A tyrosine on one helix of this bacterial SGNH hydrolase-type esterase domain-containing protein was the hub of the site, touched by all three CDRs of the starting nanobody. Every effect below rests on a computed assessment of a predicted structure, and nothing was measured.

Target: MPRASRTATKAEETEQAVNSTAETEKPQETANTNATEERFIYIGPTTNTGLVENTIFTGNRETVEKYLEPTIEKLPQVRLLIVATESLAVCKPKVKTAGTLLNKYYNDVLSLMRKPKED

Starting nanobody: EVQLVESGGGLVKPGGSLRLSCAASGFTFSDYNTAWFRQAPGKEREFVSAITWNGLLAYARSVKGRFTISRDNAKNSLYLQMNSLRAEDTAVYYCAATDRSGGFGFDDDYDYWGQGTLVTVSS

Backbone model:
Amino acid sequence: MPRASRTATKAEETEQAVNSTAETEKPQETANTNATEERFIYIGPTTNTGLVENTIFTGNRETVEKYLEPTIEKLPQVRLLIVATESLAVCKPKVKTAGTLLNKYYNDVLSLMRKPKED
Amino acid sequence: EVQLVESGGGLVKPGGSLRLSCAASGFTFSDYNTAWFRQAPGKEREFVSAITWNGLLAYARSVKGRFTISRDNAKNSLYLQMNSLRAEDTAVYYCAATDRSGGFGFDDDYDYWGQGTLVTVSS
Repeated sequence: MPRASRTATKAEETEQAVNSTAETEKPQETANTNATEERFIYIGPTTNTGLVENTIFTGNRETVEKYLEPTIEKLPQVRLLIVATESLAVCKPKVKTAGTLLNKYYNDVLSLMRKPKED
Repeated sequence: EVQLVESGGGLVKPGGSLRLSCAASGFTFSDYNTAWFRQAPGKEREFVSAITWNGLLAYARSVKGRFTISRDNAKNSLYLQMNSLRAEDTAVYYCAATDRSGGFGFDDDYDYWGQGTLVTVSS
């Protein structure tokens, strides 16, 4: 019988602002990583896999990418369009500006999505 | 037999707070992606927030920093703490769940839905 919460109870989340976010007392899902202000935002187009433009993730990048693994396998540039929220002011205009890498990645995702839907 | 029941909606003034609850029966949340959606009159239902099966929290940008999703797997309940409410938050709020992997922003991603609870934010 696994005791994963036992081993991970404090060891890894210790650096988290757990005590400043008041999670651990509740069944762990209240551990909103210290702030509702997220750490990452998806600035690409809404994907046909349900990843909505401007979704904000709170967690660590590993957790985000693990959950989005099926999407990233089909649409690799999605990973490059998940940016730290602190970078949003710099990155968002670039996504809309032809000639930037972020604009290219945005359009690459759009292009890749059309292939599965071309009947 | 599978049911999701939302509660906690009501009338609140701008700047106020409200806490929504969603109780599940007929299945256990721990293996599920669970989410809140909302639908204002005349608009499409839109994603608000989710907790995934691996504990990732996701929020629509429009609710950033104001809403907090949480889940109590022992009680099979999902919550949405809504602070700094605005008139634009007025909507019917829905609890949703699925054990399918993948996205979490489309209502087609979710197999189970509650009946909704109305939140009205009015000055």

With each chain numbered sequentially, that tyrosine is target Y67. The binder's CDR2 lay against it while making backbone hydrogen bonds to the target strand at I56 and T58. CDR3 reached from Y67 to the target loop around G50.

## Trial 1: N54->L/F106->H

The predicted effect of N54->L/F106->H was strongly negative. Binder N54 had only grazed the target helix, whereas F106 had rested on target T46, T47, N48 and G50. The variant could not be placed reliably. A more polar ring at 106 may have weakened that packing, but neither change was tested alone.

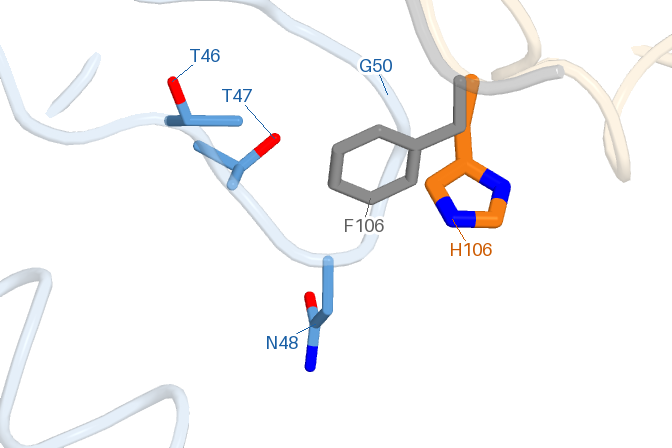
F106->H beside target T46, T47, N48 and G50, with the old side chain gray, the new one orange and target residues blue. These views use one predicted model apiece and draw its polar contacts as dashes; a bond that most other predictions lack is treated as absent in the text.

## Trial 2: G103->E/G105->S

The calculation heavily disfavored G103->E/G105->S. Both binder glycines had hydrogen-bonded through their backbones, G103 to target T49 and Y67 and G105 to target G50. No dependable pose remained, perhaps because added side chains kept CDR3 from approaching so closely.

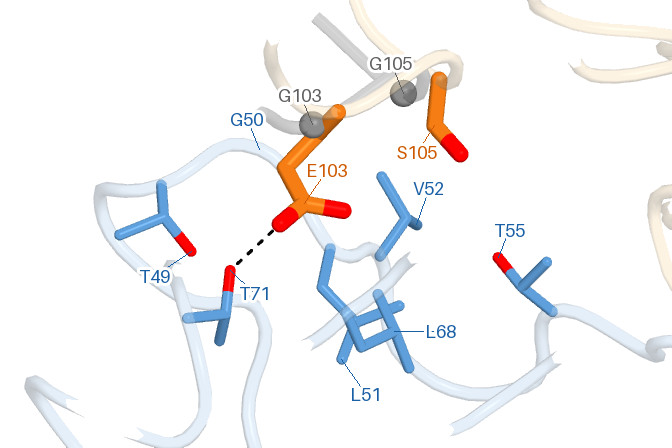
G103->E/G105->S with target T49, G50, L51 and V52.

## Trial 3: T34->M/S101->R

With T34->M/S101->R the modelled interface improved, and this variant became the incumbent. Binder S101 had made no consistent contact. In a shifted pose, R101 formed a salt bridge with target E69, hydrogen-bonded to the backbone of K66 and lay against Y67 and P70.

Arginine suits such a surface, with a long stem for packing and a charged tip for the acid. It is the likelier contributor, although binder position 34, off the interface before and after, may have acted indirectly.

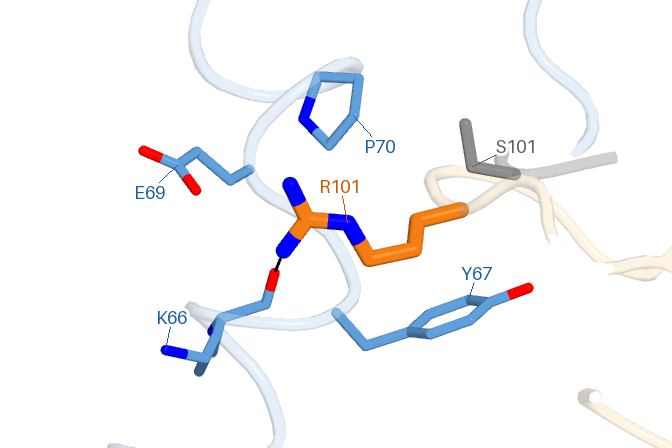
S101->R with target K66, Y67, E69 and P70.

## Trial 4: L57->T/F106->V

Predicted affinity was far lower for L57->T/F106->V. Binder L57 had both packed against target T58 and shared a backbone hydrogen bond with it, while F106 had covered target T46, N48 and G50. The variant had no convincing pose. Both replacements are shorter and beta-branched, so lost reach at either position is plausible.

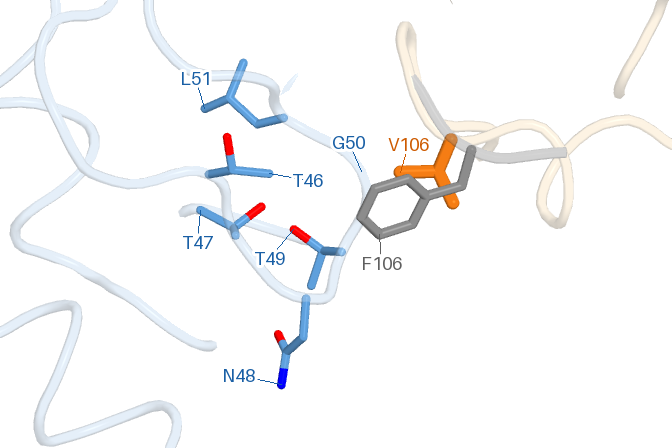
F106->V overlaid on the earlier pose, near target T46, N48 and G50.

## Trial 5: N54->E/L56->H

The pair N54->E/L56->H was computed to be very unfavorable. Binder N54 had been peripheral, but L56 had filled a largely hydrophobic patch of target F57, T63, V64 and Y67. A polar histidine probably suited that patch poorly, though without a trustworthy pose the new charge at 54 could not be excluded as a cause.

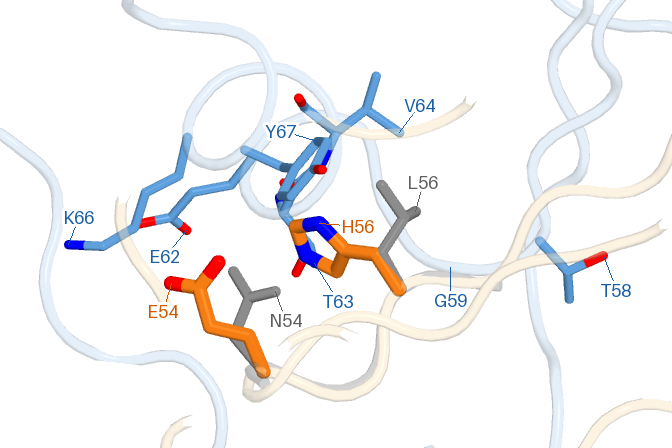
N54->E/L56->H overlaid on the earlier pose, near target T63, V64, K66 and Y67.

## Trial 6: G103->Y

The modelled interface deteriorated sharply with G103->Y alone. The incumbent's G103 had a backbone hydrogen bond to target Y67, and the variant found no reliable placement. Either the ring lacked room or the loop needed a backbone shape that glycine adopts most easily.

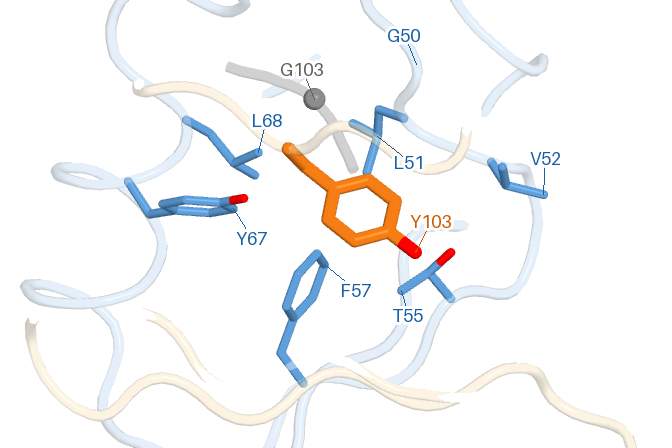
G103->Y with target L51, F57, Y67 and L68.

## Trial 7: F104->P

The calculation favored F104->P, and it was carried forward. Binder F104 had touched target L51, T55, F57 and Y67 and made a backbone hydrogen bond with G50. Proline kept only the Y67 contact, and binder N33 also lost its packing against that tyrosine.

These reduced contacts do not explain the gain. One possibility is that proline, by restricting the backbone, held CDR3 in a useful shape.

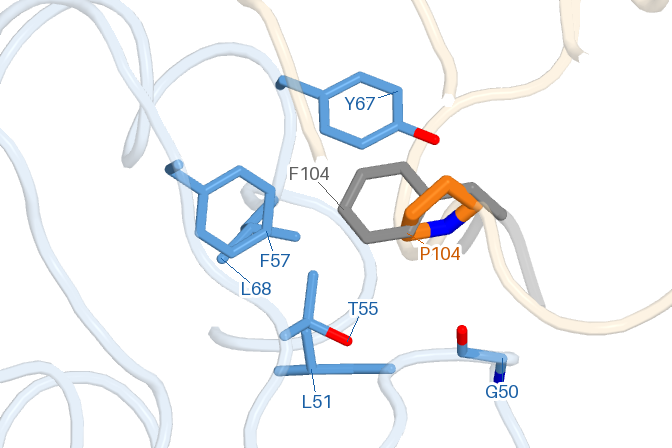
F104->P with target G50, L51, T55, F57 and Y67.

## Trial 8: A58->I/D107->P

Predicted affinity was higher with A58->I/D107->P, so both changes joined the incumbent. Binder A58 had reached only target F57, whereas isoleucine spanned F57 and Y67. Binder position 107 made no lasting contact in either form, and F106 lost touch with target T46.

Extra hydrophobic bulk against two aromatic rings is a reasonable explanation, but proline may also have helped by stiffening CDR3.

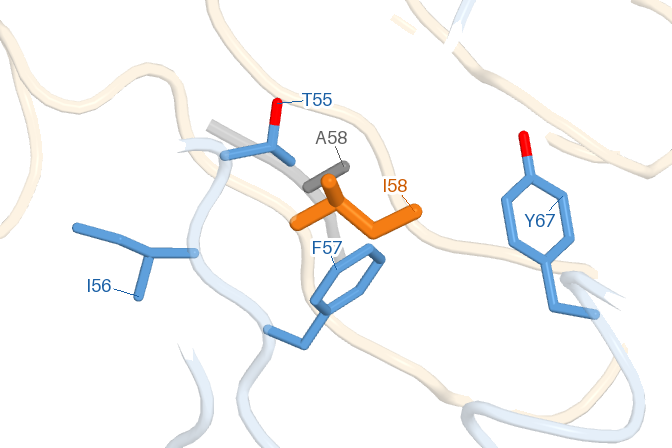
A58->I with target T55, I56, F57 and Y67.

## Trial 9: T52->V/L56->F

T52->V/L56->F had a large negative predicted effect. Binder T52 had leaned on target Y67, next to L56 in its hydrophobic patch, and the variant yielded no credible pose. Valine is about the size of threonine but lacks its hydroxyl, while phenylalanine is bulkier than leucine. Crowding at 56 seems plausible, though either change could have mattered.

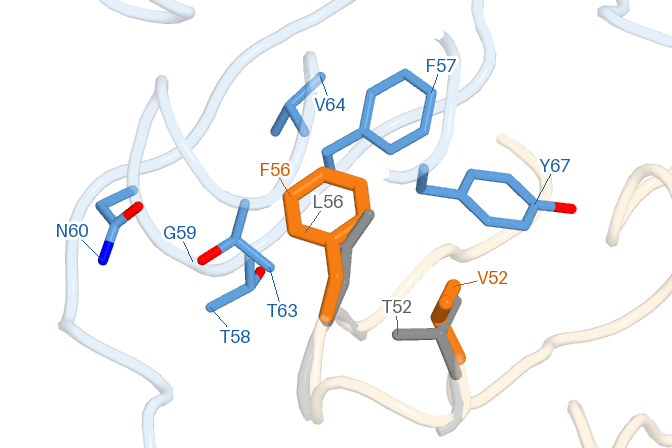
T52->V/L56->F overlaid on the earlier pose, near target F57, T63, V64 and Y67.

## Trial 10: G102->T/P104->F

G102->T/P104->F was strongly disfavored by the calculation. The backbone of binder G102 had hydrogen-bonded to target Y67 and T71, but threonine merely brushed Y67 and P70. The restored F104 packed against target L51, T55, F57, Y67 and L68.

As the pose moved, however, binder W53 and R101 lost their packing on target Y67, and R101 also left P70. Broader contact at one position apparently did not repay the losses around it.

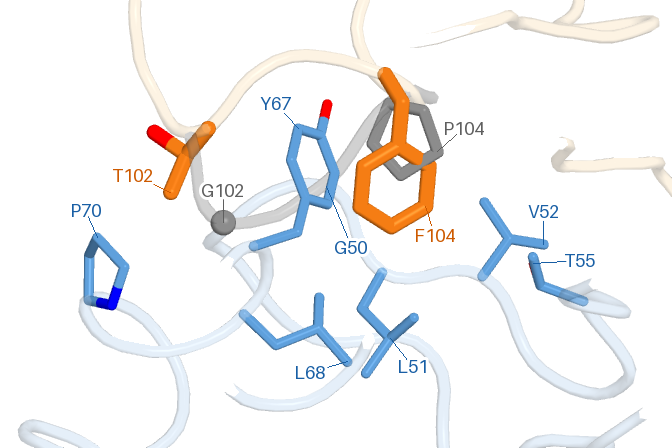
G102->T/P104->F with target L51, T55, Y67, L68 and P70.

## Trial 11: T52->M/G103->Y

For T52->M/G103->Y, predicted affinity was much lower. Both binder positions had engaged target Y67, T52 by packing and G103 through its backbone, and no pose could be trusted afterward. Tyrosine at 103 had already been damaging alone, so this says little about methionine at 52.

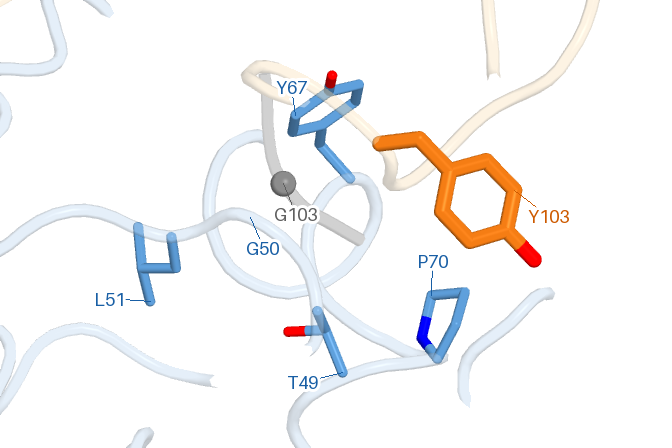
G103->Y with target T49, G50, L51, Y67 and P70.

## Trial 12: P104->L/F106->H

After P104->L/F106->H, the modelled interface deteriorated badly. The pose shifted, with binder L104 still touching target Y67 as proline had. Binder F106 had lain across target N48, T49 and G50, but histidine only skimmed V52. Lost packing on that loop, lost proline rigidity or both could account for the drop.

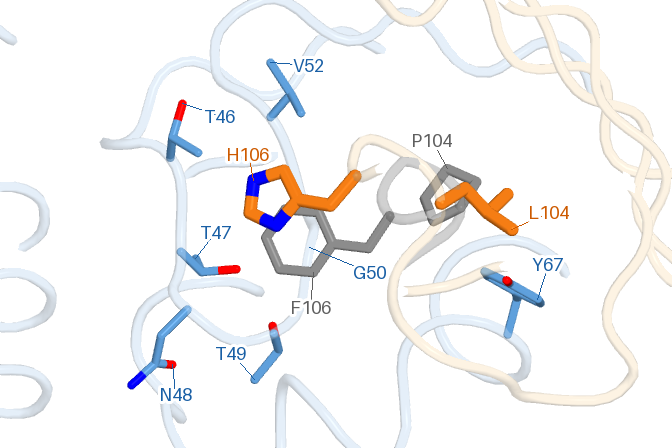
P104->L/F106->H with target N48, T49, G50, V52 and Y67.

## Trial 13: L56->Y

On its own, L56->Y was computed to be highly unfavorable. Binder L56 had nestled among target F57, T63, V64 and Y67, and the variant had no dependable placement. Together with the paired trials containing histidine and phenylalanine, this suggests that the patch fits a branched aliphatic side chain better than a flat ring.

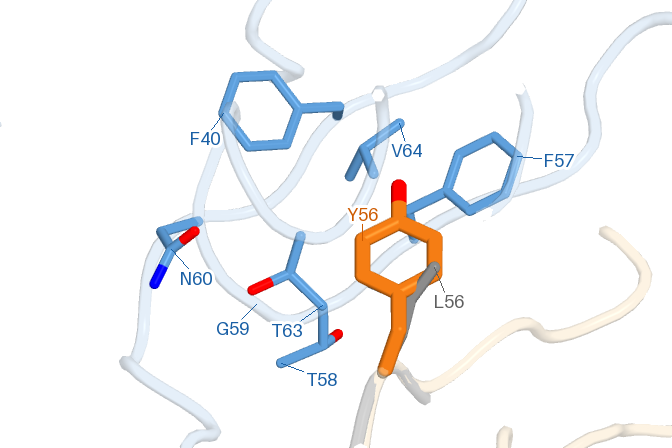
L56->Y overlaid on the earlier pose, near target F57, T63 and V64.

## Trial 14: G105->Y

The predicted effect of G105->Y was steeply negative. Binder G105 had shared a backbone hydrogen bond with target G50. Tyrosine instead packed against target V52 and T55 and hydrogen-bonded to T55.

In the shifted pose, binder N54 gained contacts with target T63, as did binder F106 with target R6. But binder W53 and I58 came off target Y67, and binder Y59 lost its backbone bond to target I56. The new contacts seem to have displaced more valuable ones.

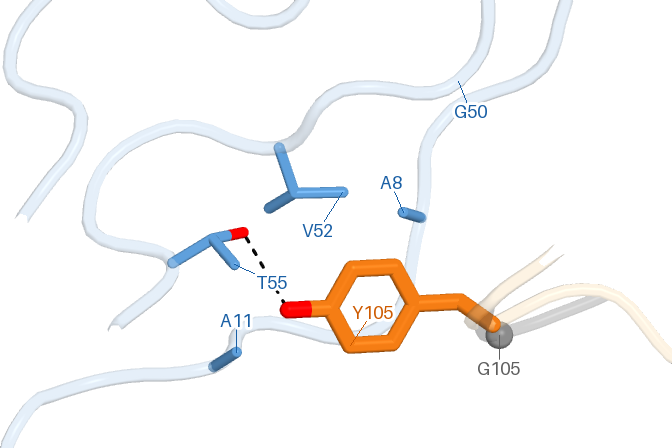
G105->Y with the old binder overlaid on the new pose, near target G50, V52 and T55.

## Trial 15: G102->R/P104->F

The calculation disfavored G102->R/P104->F by a wide margin. Binder G102 had bonded to target Y67 and T71, and P104 had packed against Y67. The variant could not be positioned with confidence. As in trial 10, replacing both the glycine and the proline may have distorted the loop, but their effects were not separated.

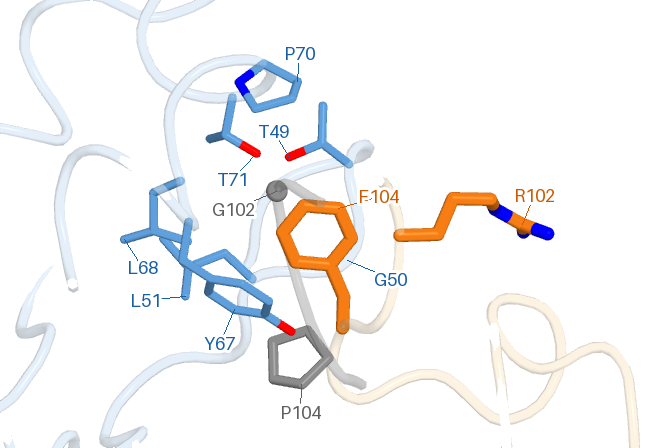
G102->R/P104->F with target L51, Y67, P70 and T71.

## Trial 16: G103->S

G103->S left predicted affinity far lower. The pose moved, and the binder's backbone hydrogen bond from this position to target Y67 gave way to glancing contacts with T49, G50 and Y67. Since even serine was costly, this position probably needs glycine's backbone freedom or its lack of a side chain.

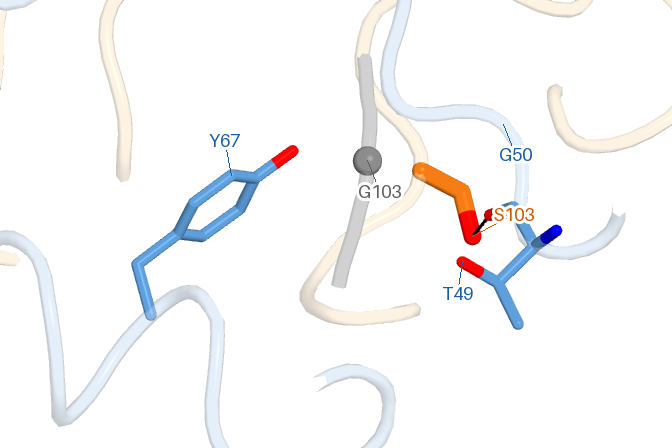
G103->S with the old binder overlaid on the new pose, near target T49, G50 and Y67.

## Trial 17: G102->I/G103->M

The modelled interface deteriorated greatly with G102->I/G103->M. Binder I102 retained a backbone bond to target Y67 but none to T71. Binder M103 traded the glycine's hydrogen bond for packing against target T49, G50, Y67 and L68.

The pose shifted, binder W53 and R101 lost their packing on Y67, and the salt bridge to target E69 disappeared. The added bulk probably pushed these neighbors out of position.

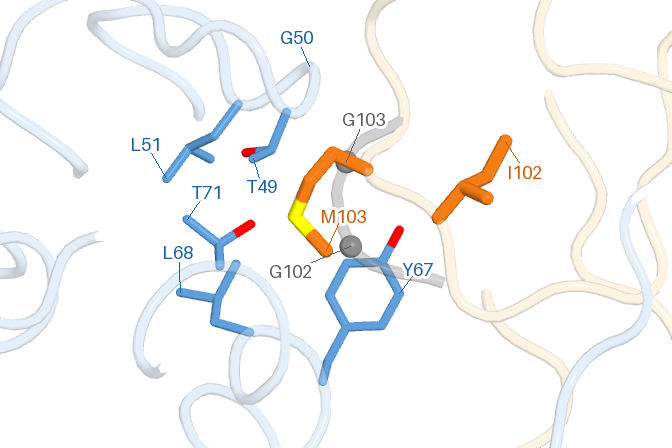
G102->I/G103->M with the old binder overlaid on the new pose, near target T49, G50, Y67, L68 and T71.

## What the predictions favor

The best design came from trial 8 and carried T34->M/A58->I/S101->R/F104->P/D107->P. Its interface was confidently predicted and was computed to be far more favorable than the starting one.

Final nanobody: EVQLVESGGGLVKPGGSLRLSCAASGFTFSDYNMAWFRQAPGKEREFVSAITWNGLLIYARSVKGRFTISRDNAKNSLYLQMNSLRAEDTAVYYCAATDRRGGPGFPDDYDYWGQGTLVTVSS

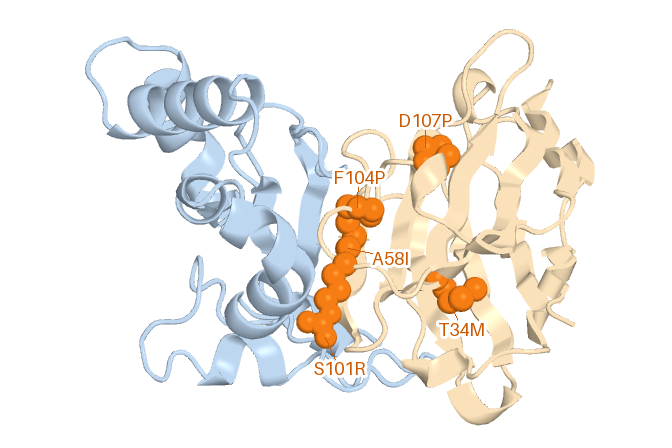
The whole final complex, with the target pale blue, the binder pale orange and side chains that differ from the start as orange spheres.

The predictions favor a binder that surrounds target Y67. In CDR2, that means T52 and W53 against the tyrosine, aliphatic side chains at 56 and 58 bridging it to target F57, and the backbones of L57 and Y59 paired with the target strand. In CDR3, they favor arginine at 101 reaching target E69, glycines at 102, 103 and 105 for close backbone hydrogen bonds, proline at 104, and phenylalanine at 106 over the target loop. The evidence is firmest at binder positions 56, 103, 104 and 105, where changes were tested singly.

They disfavor rings at binder position 56, side chains on those three glycines and, judging only from paired changes, smaller or more polar residues at 106. Added bulk is best avoided wherever it gains local contacts but pulls the rest of the binder off target Y67.